The target is an outer membrane protein with a beta-barrel domain. The site we are looking at is a largely hydrophobic surface, made of strands and the loops between them.

Here is the target's sequence: MKKVILATLCLTVLSSAGASEKVGAYLFGVQYQRDTNATDALRFGLGLPFAGVFVGGGAVALSGDAAFLRHTAPATELVQPYYGGGLGLGTVFATSGGTTAGGVSLYPHVLGGANFNVTSQLSLFAEGSVGLDAWIGTGSAVTFGYGVRLGVNYTIR

And here is the starting design, an 84-residue minibinder: SKKEALRTFNSFLKAVIAEMERFLETGESPSKRDGAPVYKDGKFYFRWGGKLYEIKDKSAVANYLRNLEIAKEFSRILDEIIAQ

Folding the sequences together gives this model.
Amino acid sequence: MKKVILATLCLTVLSSAGASEKVGAYLFGVQYQRDTNATDALRFGLGLPFAGVFVGGGAVALSGDAAFLRHTAPATELVQPYYGGGLGLGTVFATSGGTTAGGVSLYPHVLGGANFNVTSQLSLFAEGSVGLDAWIGTGSAVTFGYGVRLGVNYTIR
Amino acid sequence: SKKEALRTFNSFLKAVIAEMERFLETGESPSKRDGAPVYKDGKFYFRWGGKLYEIKDKSAVANYLRNLEIAKEFSRILDEIIAQ
């Protein structure tokens, strides 16, 4: 089974479900979040270089992540806590005098955070995560990882 | 209250700003594992097998500095809003 086809089917189903959608920006990246019901959401992020400084333990040249969020308060509350888990993926590579070095980082993690719902459409958020940071490349290692994500979401539907 | 919520968010933002500034000052991330970032002599590197490999993308440092300045300006605006 091709994982690209499965991922495409999942995104298509989520888009056609008519659930609430948010777009956001964080330090440092952009994200899309789809609320699948009153408490749960799926979120996908795409990060810029060196986002790994905030994930704890690694630099990445390009990163992405997917996360599941469960909210413990309704979106009508000013402070809306949540928890969940996710998987981060990053790459680091560079060429030095014709030699290429680098690898892939996997970051399975649990997370906790809060939305600050300043209007019905605009929320700020702060989030922390902890998990494992697994490197696969020129060398291999598994270490403790952590991250911080701060940003803003705007509800589009 | 909205001011208390903004103050809480701004305290997290200030912590992130402080971490970004500490990286520029020390040149090292908290982790020294392979793939860890290094800032030295105005350039970014990553550490691999005890060696430093230069990240030749000149925009990487400029983007980091610009993002740091954006974060600081955001925090300054929040301070003003909180103070009225």
């Amino acid at each position: 089974m091709k994982k690209v086809i499965l991922a495409t089917l999942c995104l298509t189903v989520l888009s056609s479900a008519g659930a609430s959608e948010k777009v956001g920006a964080y330090l440092f990246g952009v994200q899309y979040q789809r609320d699948t019901n009153a408490t749960d959401a799926l979120r996908f992020g795409l990060g810029l270089p060196f986002a790994g400084v905030f994930v704890g333990g690694g630099a990445v040249a390009l990163s992405g992540d997917a996360a599941f969020l469960r909210h413990t308060a309704p979106a009508t509350e000013l402070v809306q806590p949540y928890y969940g888990g996710g998987l981060g993926l990053g790459t680091v590579f560079a060429t030095s005098g014709g030699t290429t070095a680098g690898g892939v980082s996997l970051y399975p993690h649990v997370l906790g955070g809060a939305n600050f719902n300043v209007t019905s459409q605009l929320s700020l958020f702060a989030e922390g995560s902890v998990g494992l940071d697994a490197w696969i490349g020129t060398g291999s290692a598994v270490t403790f990882g952590y991250g911080v994500r701060l940003g803003v979401n705007y509800t589009i539907r | 209250s909205k001011k208390e919520a903004l103050r809480t968010f701004n305290s997290f933002l200030k912590a992130v700003i402080a971490e970004m500034e500490r990286f520029l000052e020390t040149g090292e991330s908290p982790s020294k594992r392979d793939g860890a970032p290094v800032y030295k002599d105005g350039k970014f590197y990553f550490r691999w097998g005890g060696k430093l490999y230069e990240i030749k993308d000149k925009s990487a440092v400029a983007n980091y500095l610009r993002n740091l300045e954006i974060a600081k300006e955001f925090s300054r605006i929040l301070d003003e809003i909180i103070a009225q």

All structures and outcomes were computed, not measured, with changes in binding read from how a structure prediction model scored each variant's interface.

At the start, the binder's first helix lay against target F116, L124 and L150. Its three strands reached target F50, V92 and W135, and its second helix met target F28. Each variant was made from the best design so far, which I will call the baseline.

## Variant 1: P30N and N67Q

We begin with P30N in a binder loop and N67Q in the second helix, which together gave a predicted gain. The proline had only brushed target Y146, and asparagine found no steady partner. Glutamine at 67 packed against target F28, as its predecessor had.

Elsewhere, binder I55, A60 and Y64 picked up target V60, F50 and F54, respectively, though a backbone hydrogen bond to target A59 was among the losses. The added packing may explain the gain, but we cannot credit either mutation alone. Both entered the baseline.

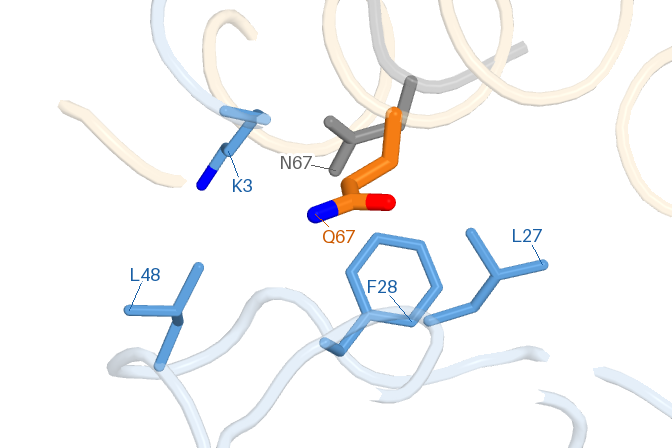
N67Q is shown with the old side chain in gray, the new one in orange, and target K3, L27, F28 and L48 in blue. Dashes in these pictures mark polar contacts in a single prediction; the text follows the consensus of the predictions, so the two can differ.

## Variant 2: F23N

F23N, in the first helix, was predicted to impair binding and was dropped. Phenylalanine had rested against target F54, whereas the small, polar asparagine made no lasting contact. The binder shifted, and its strands lost contacts with target V60, S96 and A141. Perhaps the ring had helped hold the whole arrangement in place.

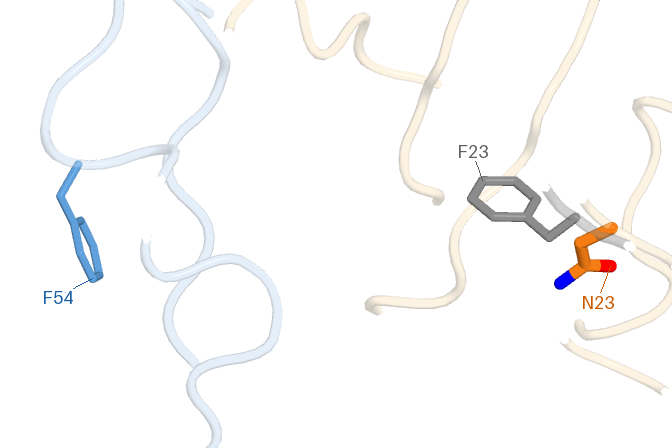
F23N is shown beside target F54.

## Variant 3: A71L

In the second helix, A71L made a poorer predicted binder, so the baseline stood. Alanine had packed against target L27, but with leucine the binder could not be placed reliably. Since both side chains are hydrophobic, I would suspect a lack of room.

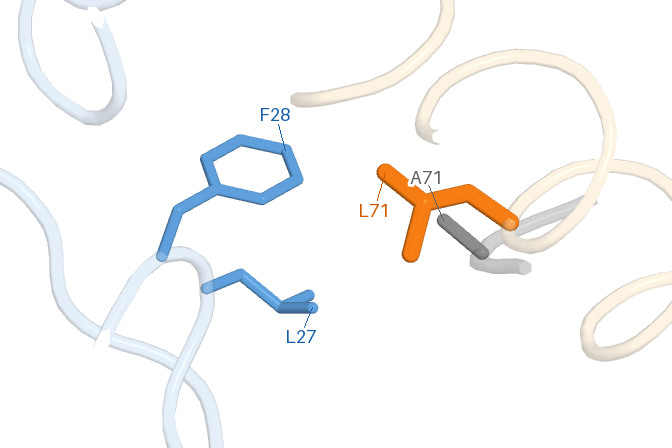
A71L is shown with target L27 and F28.

## Variant 4: E19V

E19V, in the first helix, left predicted binding essentially unchanged and was not kept. Glutamate had only grazed target F54, and valine made no steady contact. Binder W48 also let go of target A141. A hydrophobic side chain apparently offered little here without a surface to pack against.

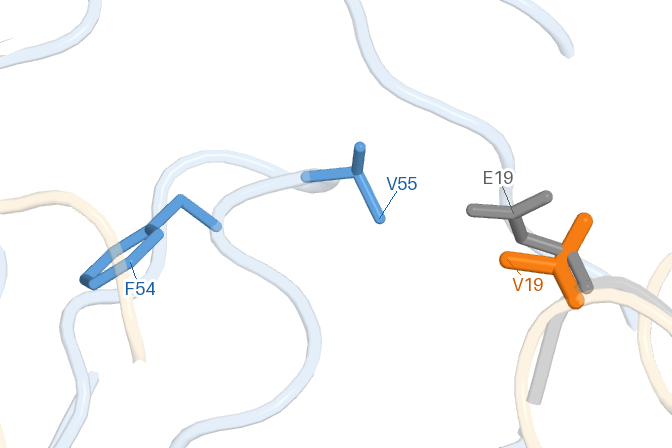
E19V is shown with target F54 and V55.

## Variant 5: A71K

Back in the second helix, A71K brought a large predicted loss and was discarded. Where alanine had sat against target L27, there was now no trustworthy model of the complex. Leucine and lysine together suggest a tight space, and lysine probably added the cost of putting a charge against a hydrophobic surface.

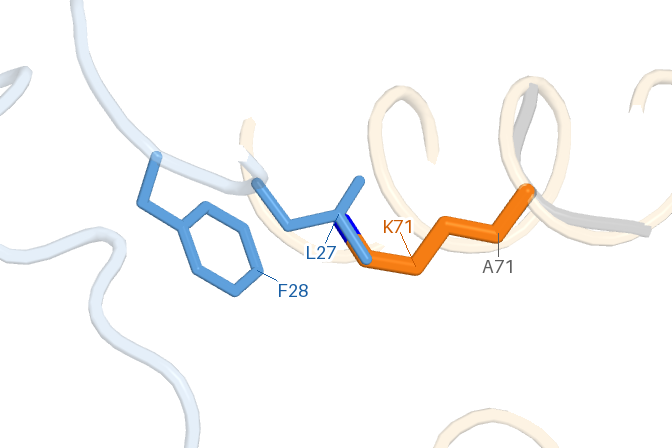
A71K, laid onto the earlier design's pose, is shown with target L27 and F28.

## Variant 6: F44Y and Q67K

Pairing F44Y in the second strand with Q67K in the second helix was inferior by the score, and neither was retained. Tyrosine lost the faint contact that phenylalanine had made with target F50. Lysine still lay against target F28 and also reached F50, but the binder moved, and its A71 came away from target L27. Either the added hydroxyl or the new charge might have been responsible.

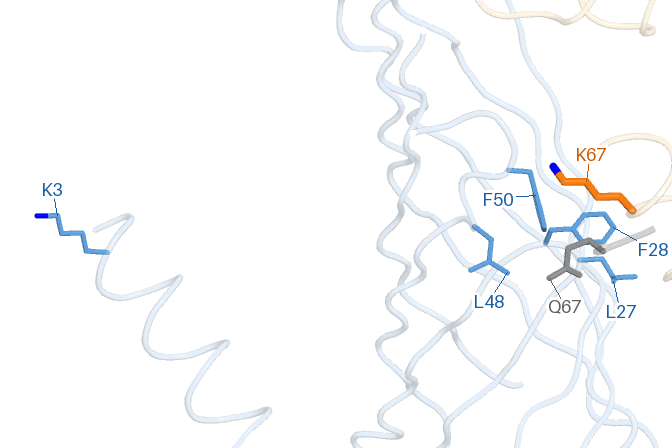
Q67K is shown among target K3, L27, F28, L48 and F50.

## Variant 7: F23Y and A60S

F23Y in the first helix and A60S in the second made no appreciable difference to predicted binding, so the baseline stayed. Tyrosine did not keep phenylalanine's contact with target F54. Serine only skimmed target P49 and F50, where alanine had packed against F50.

Notice that F23N had also lost the contact with target F54. The aromatic ring may have mattered more than that particular contact, although A60S complicates the comparison.

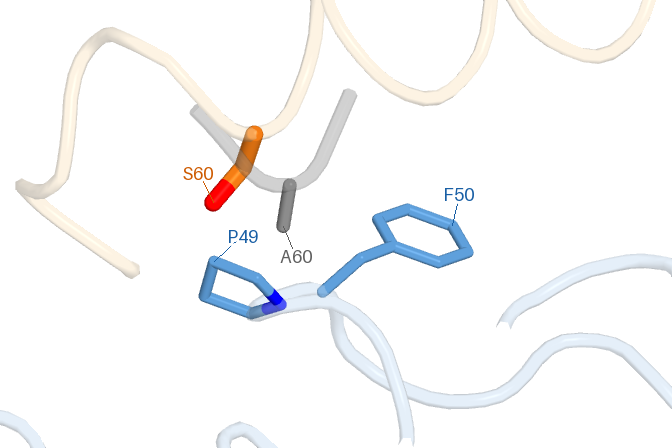
A60S is shown with target P49 and F50.

## Variant 8: P37S

P37S, in the first strand, was predicted to improve binding and became part of the baseline. Proline had packed against target F54, while serine formed a hydrogen bond to the backbone of target G58. Nearby, binder R33 and G35 gained hydrogen bonds to the backbone at target G56 and G58, respectively, although some packing was lost elsewhere.

Proline restricts a strand's shape and has no backbone NH to donate. Removing it plausibly let this stretch settle against the target's glycine-rich loop.

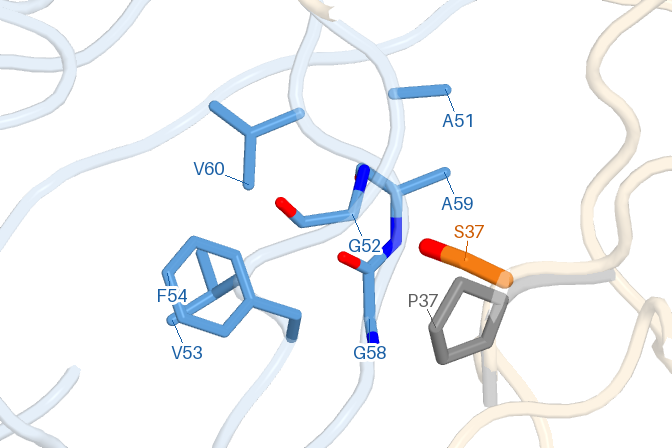
P37S is shown with target residues including G52, F54, G58 and A59.

## Variant 9: A5G and F9I

Two mutations in the first helix, A5G and F9I, produced a much poorer predicted binder and were set aside. Alanine had touched target L78, and phenylalanine had spanned target F116, L124 and F125. Afterward, no dependable binding arrangement emerged. Glycine tends to loosen a helix, and isoleucine lacks the ring's reach, so either or both could have done the damage.

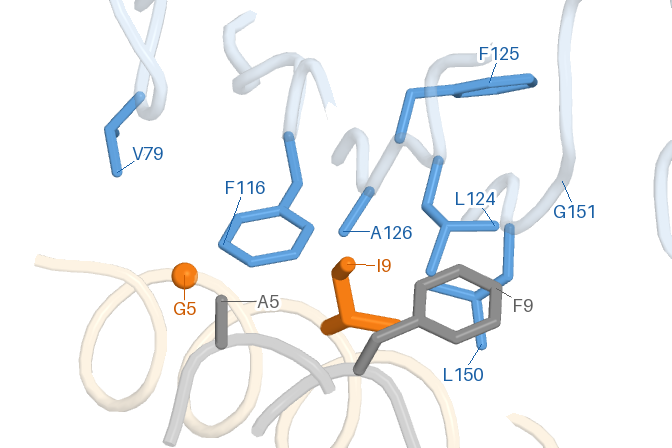
A5G and F9I are shown with target residues including F116, L124, F125 and L150.

## Variant 10: E19R

Reversing a charge in the first helix with E19R scored about level with the baseline, which stayed as it was. Glutamate had by now been packing against target F54, and arginine lay against target F50 instead. Binder L13 gained target L150, while binder V16 and M20 lost target F54. Taken with E19V, this suggested a position fairly indifferent to charge.

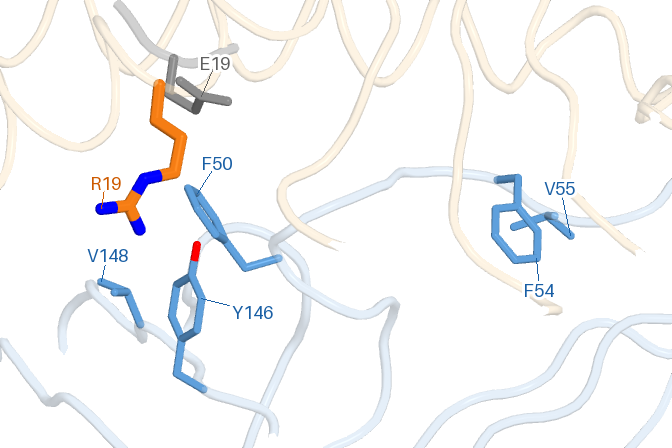
E19R is shown with target F50, F54, V55, Y146 and V148.

## Variant 11: A5W

A5W, near the start of the first helix, was predicted to impair binding severely and was dropped. Alanine had fitted against target L78, but with tryptophan the binder's position became uncertain. The likeliest reading is that the helix lay too close to the target here to accept so large a ring.

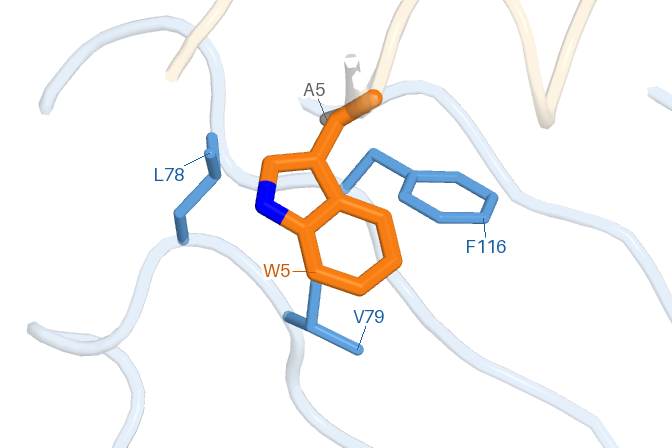
A5W is shown with target L78, V79 and F116.

## Variant 12: S37M and N63S

With S37M in the first strand and N63S in the second helix, predicted binding held about steady, and neither was adopted. Methionine traded serine's hydrogen bond to target G58 for packing against target F50 and A59. Binder position 63 merely exchanged a glancing contact with target P49 for one with L48.

Packing may have made up for the hydrogen bond, or the earlier gain may have come mainly from removing proline.

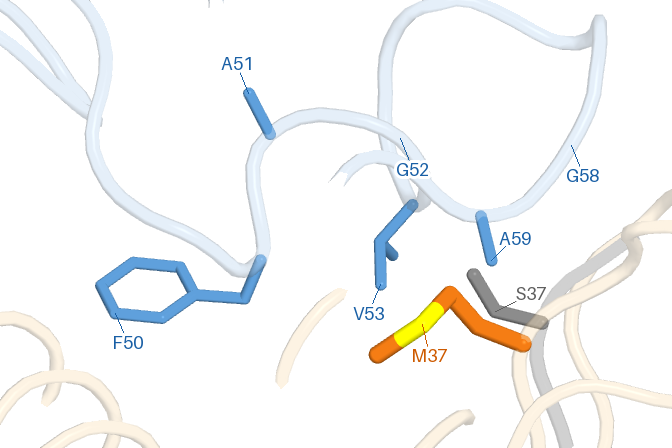
S37M is shown with target residues including F50, G58 and A59.

## Variant 13: A36L and F46W

A36L in the first strand, together with F46W in the second, led to a predicted loss, leaving the baseline in place. Alanine had lightly touched target G58, and leucine packed against target F50. At binder position 46, phenylalanine had covered target A59, V92 and A94, whereas tryptophan met F50 and A61. The binder shifted, and its V16 and M20 left target F54. This pair alone could not tell us which mutation was to blame.

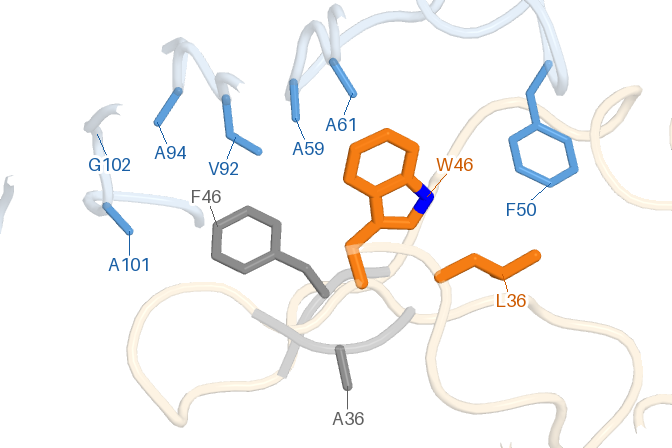
A36L and F46W are shown with target residues including F50, A59, A61, V92 and A94.

## Variant 14: F46W

And F46W by itself? It gave a large predicted gain and joined the baseline. Tryptophan kept phenylalanine's contact with target V92, and exchanged target A59 and A94 for A101, G102 and W135. Binder L13 also gained target L150, and binder F23 and S37 met target A51, though hydrogen bonds to target S96 and T138 disappeared.

The broad indole ring probably suited a patch where small residues left room beside a target tryptophan. The comparison also points to A36L as the trouble in the previous pair, where the same ring had sat elsewhere.

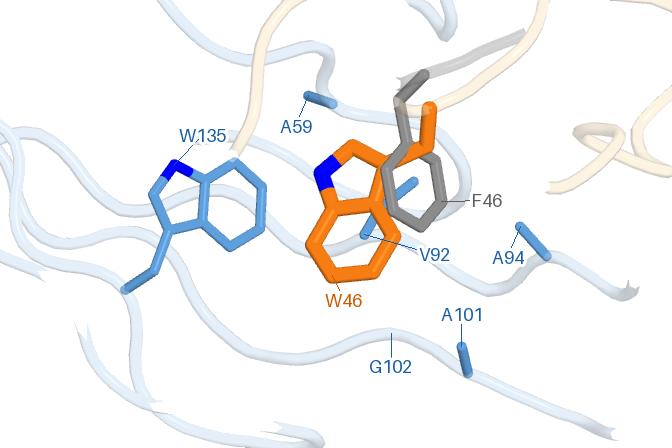
F46W is shown with target A59, V92, A94, A101, G102 and W135.

## Variant 15: I55M

I55M, in the third strand, was far inferior by the score and was not kept. Isoleucine had nestled against target V60 and V92, and methionine held on to neither. Both are hydrophobic, but isoleucine is branched close to the backbone and favors strands. The more flexible methionine presumably could not reproduce that fit.

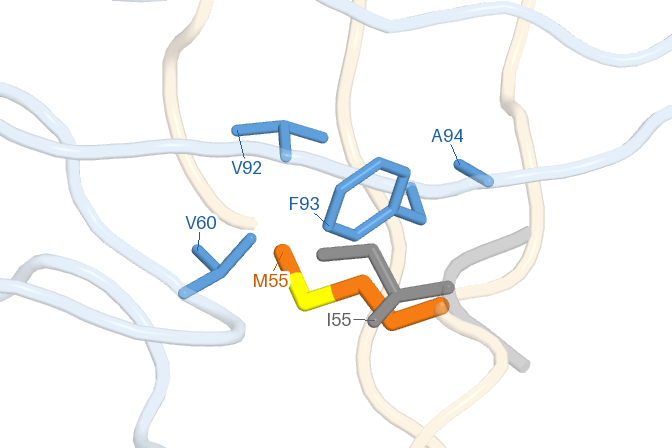
I55M is shown with target V60, V92, F93 and A94.

## Variant 16: A36E

In the first strand, A36E yielded a poorer predicted binder, so alanine stayed. Its slight contact with target G56 vanished with glutamate. Binder R33 also stopped packing against target T143, as did binder A60 against target P49. Since hydrophobic leucine had been unfavorable here too, size seems a better explanation than charge alone.

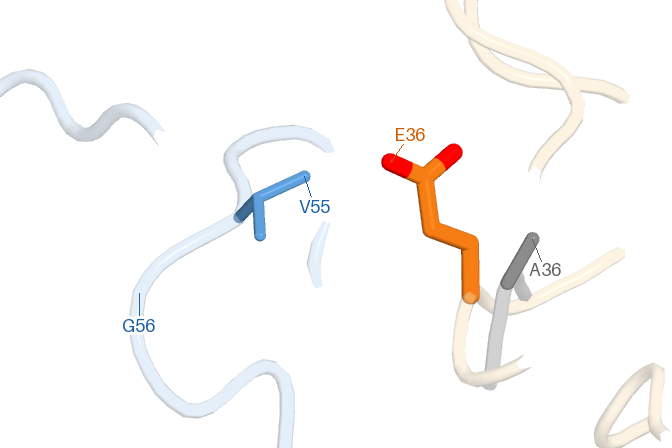
A36E is shown with target V55 and G56.

## Variant 17: L6Q

L6Q, in the first helix, caused a large predicted loss and was rejected. Leucine had made only marginal contact with target V118 and L124, yet glutamine left the binder without a reliable placement. Those contacts hardly explain the result. Leucine may have supported the binder's own fold.

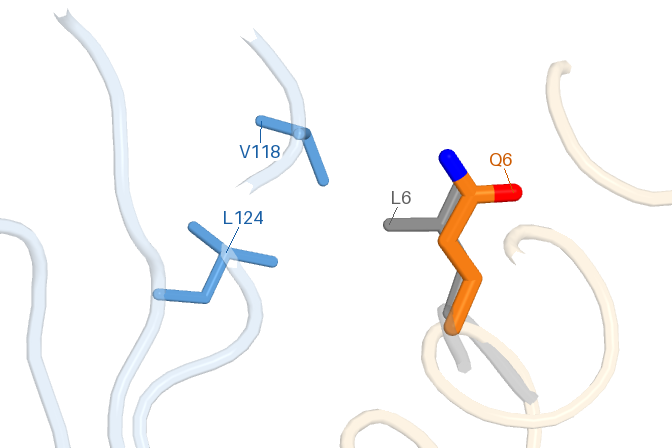
L6Q, laid onto the earlier design's pose, is shown with target V118 and L124.

## The resulting design

The best design overall was variant 14, carrying P30N, P37S, F46W and N67Q. It was a far better predicted binder than the start, and its interface was modelled with confidence.

Here is its sequence: SKKEALRTFNSFLKAVIAEMERFLETGESNSKRDGASVYKDGKFYWRWGGKLYEIKDKSAVANYLRQLEIAKEFSRILDEIIAQ

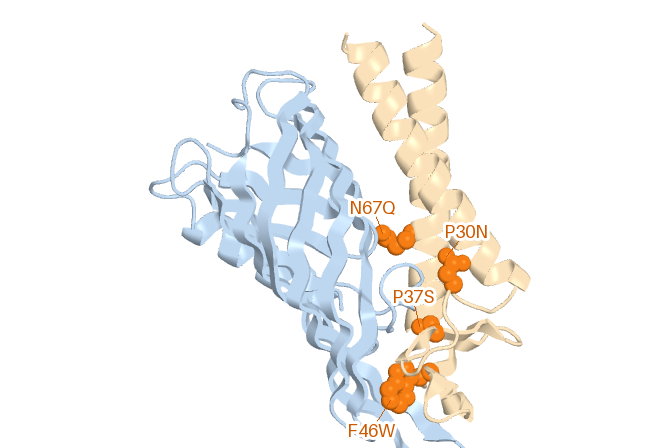
The whole final complex is shown with the target in pale blue, the binder in pale orange, and side chains that differ from the start as orange spheres.

So what did this target want from a binder? The predictions favored closely fitted hydrophobic packing across a wide surface. In the binder's first helix, aromatic F9 covered target F116, L124, F125 and L150, with binder F12, L13 and V16 extending that face. In the strands, they favored a broad tryptophan at 46, against target V92, A101, G102 and W135, and a branched isoleucine at 55, against target V60 and V92. Binder W48 and Y53 added aromatic packing, though neither was tested by mutation.

Polar side chains fitted where the target offered them partners. In the final model, binder S37 and Q67 made hydrogen bonds to the backbone of target G52 and F28, respectively, and binder R33 formed a salt bridge with target D133.

Elsewhere on the binder, the predictions favored alanine at 5, 36 and 71, leucine at 6 and an aromatic ring at 23, while 19 was tolerant. They argued against proline at 37, methionine at 55, polar amides at 6 and 23, and larger side chains in place of those alanines, whether charged or hydrophobic.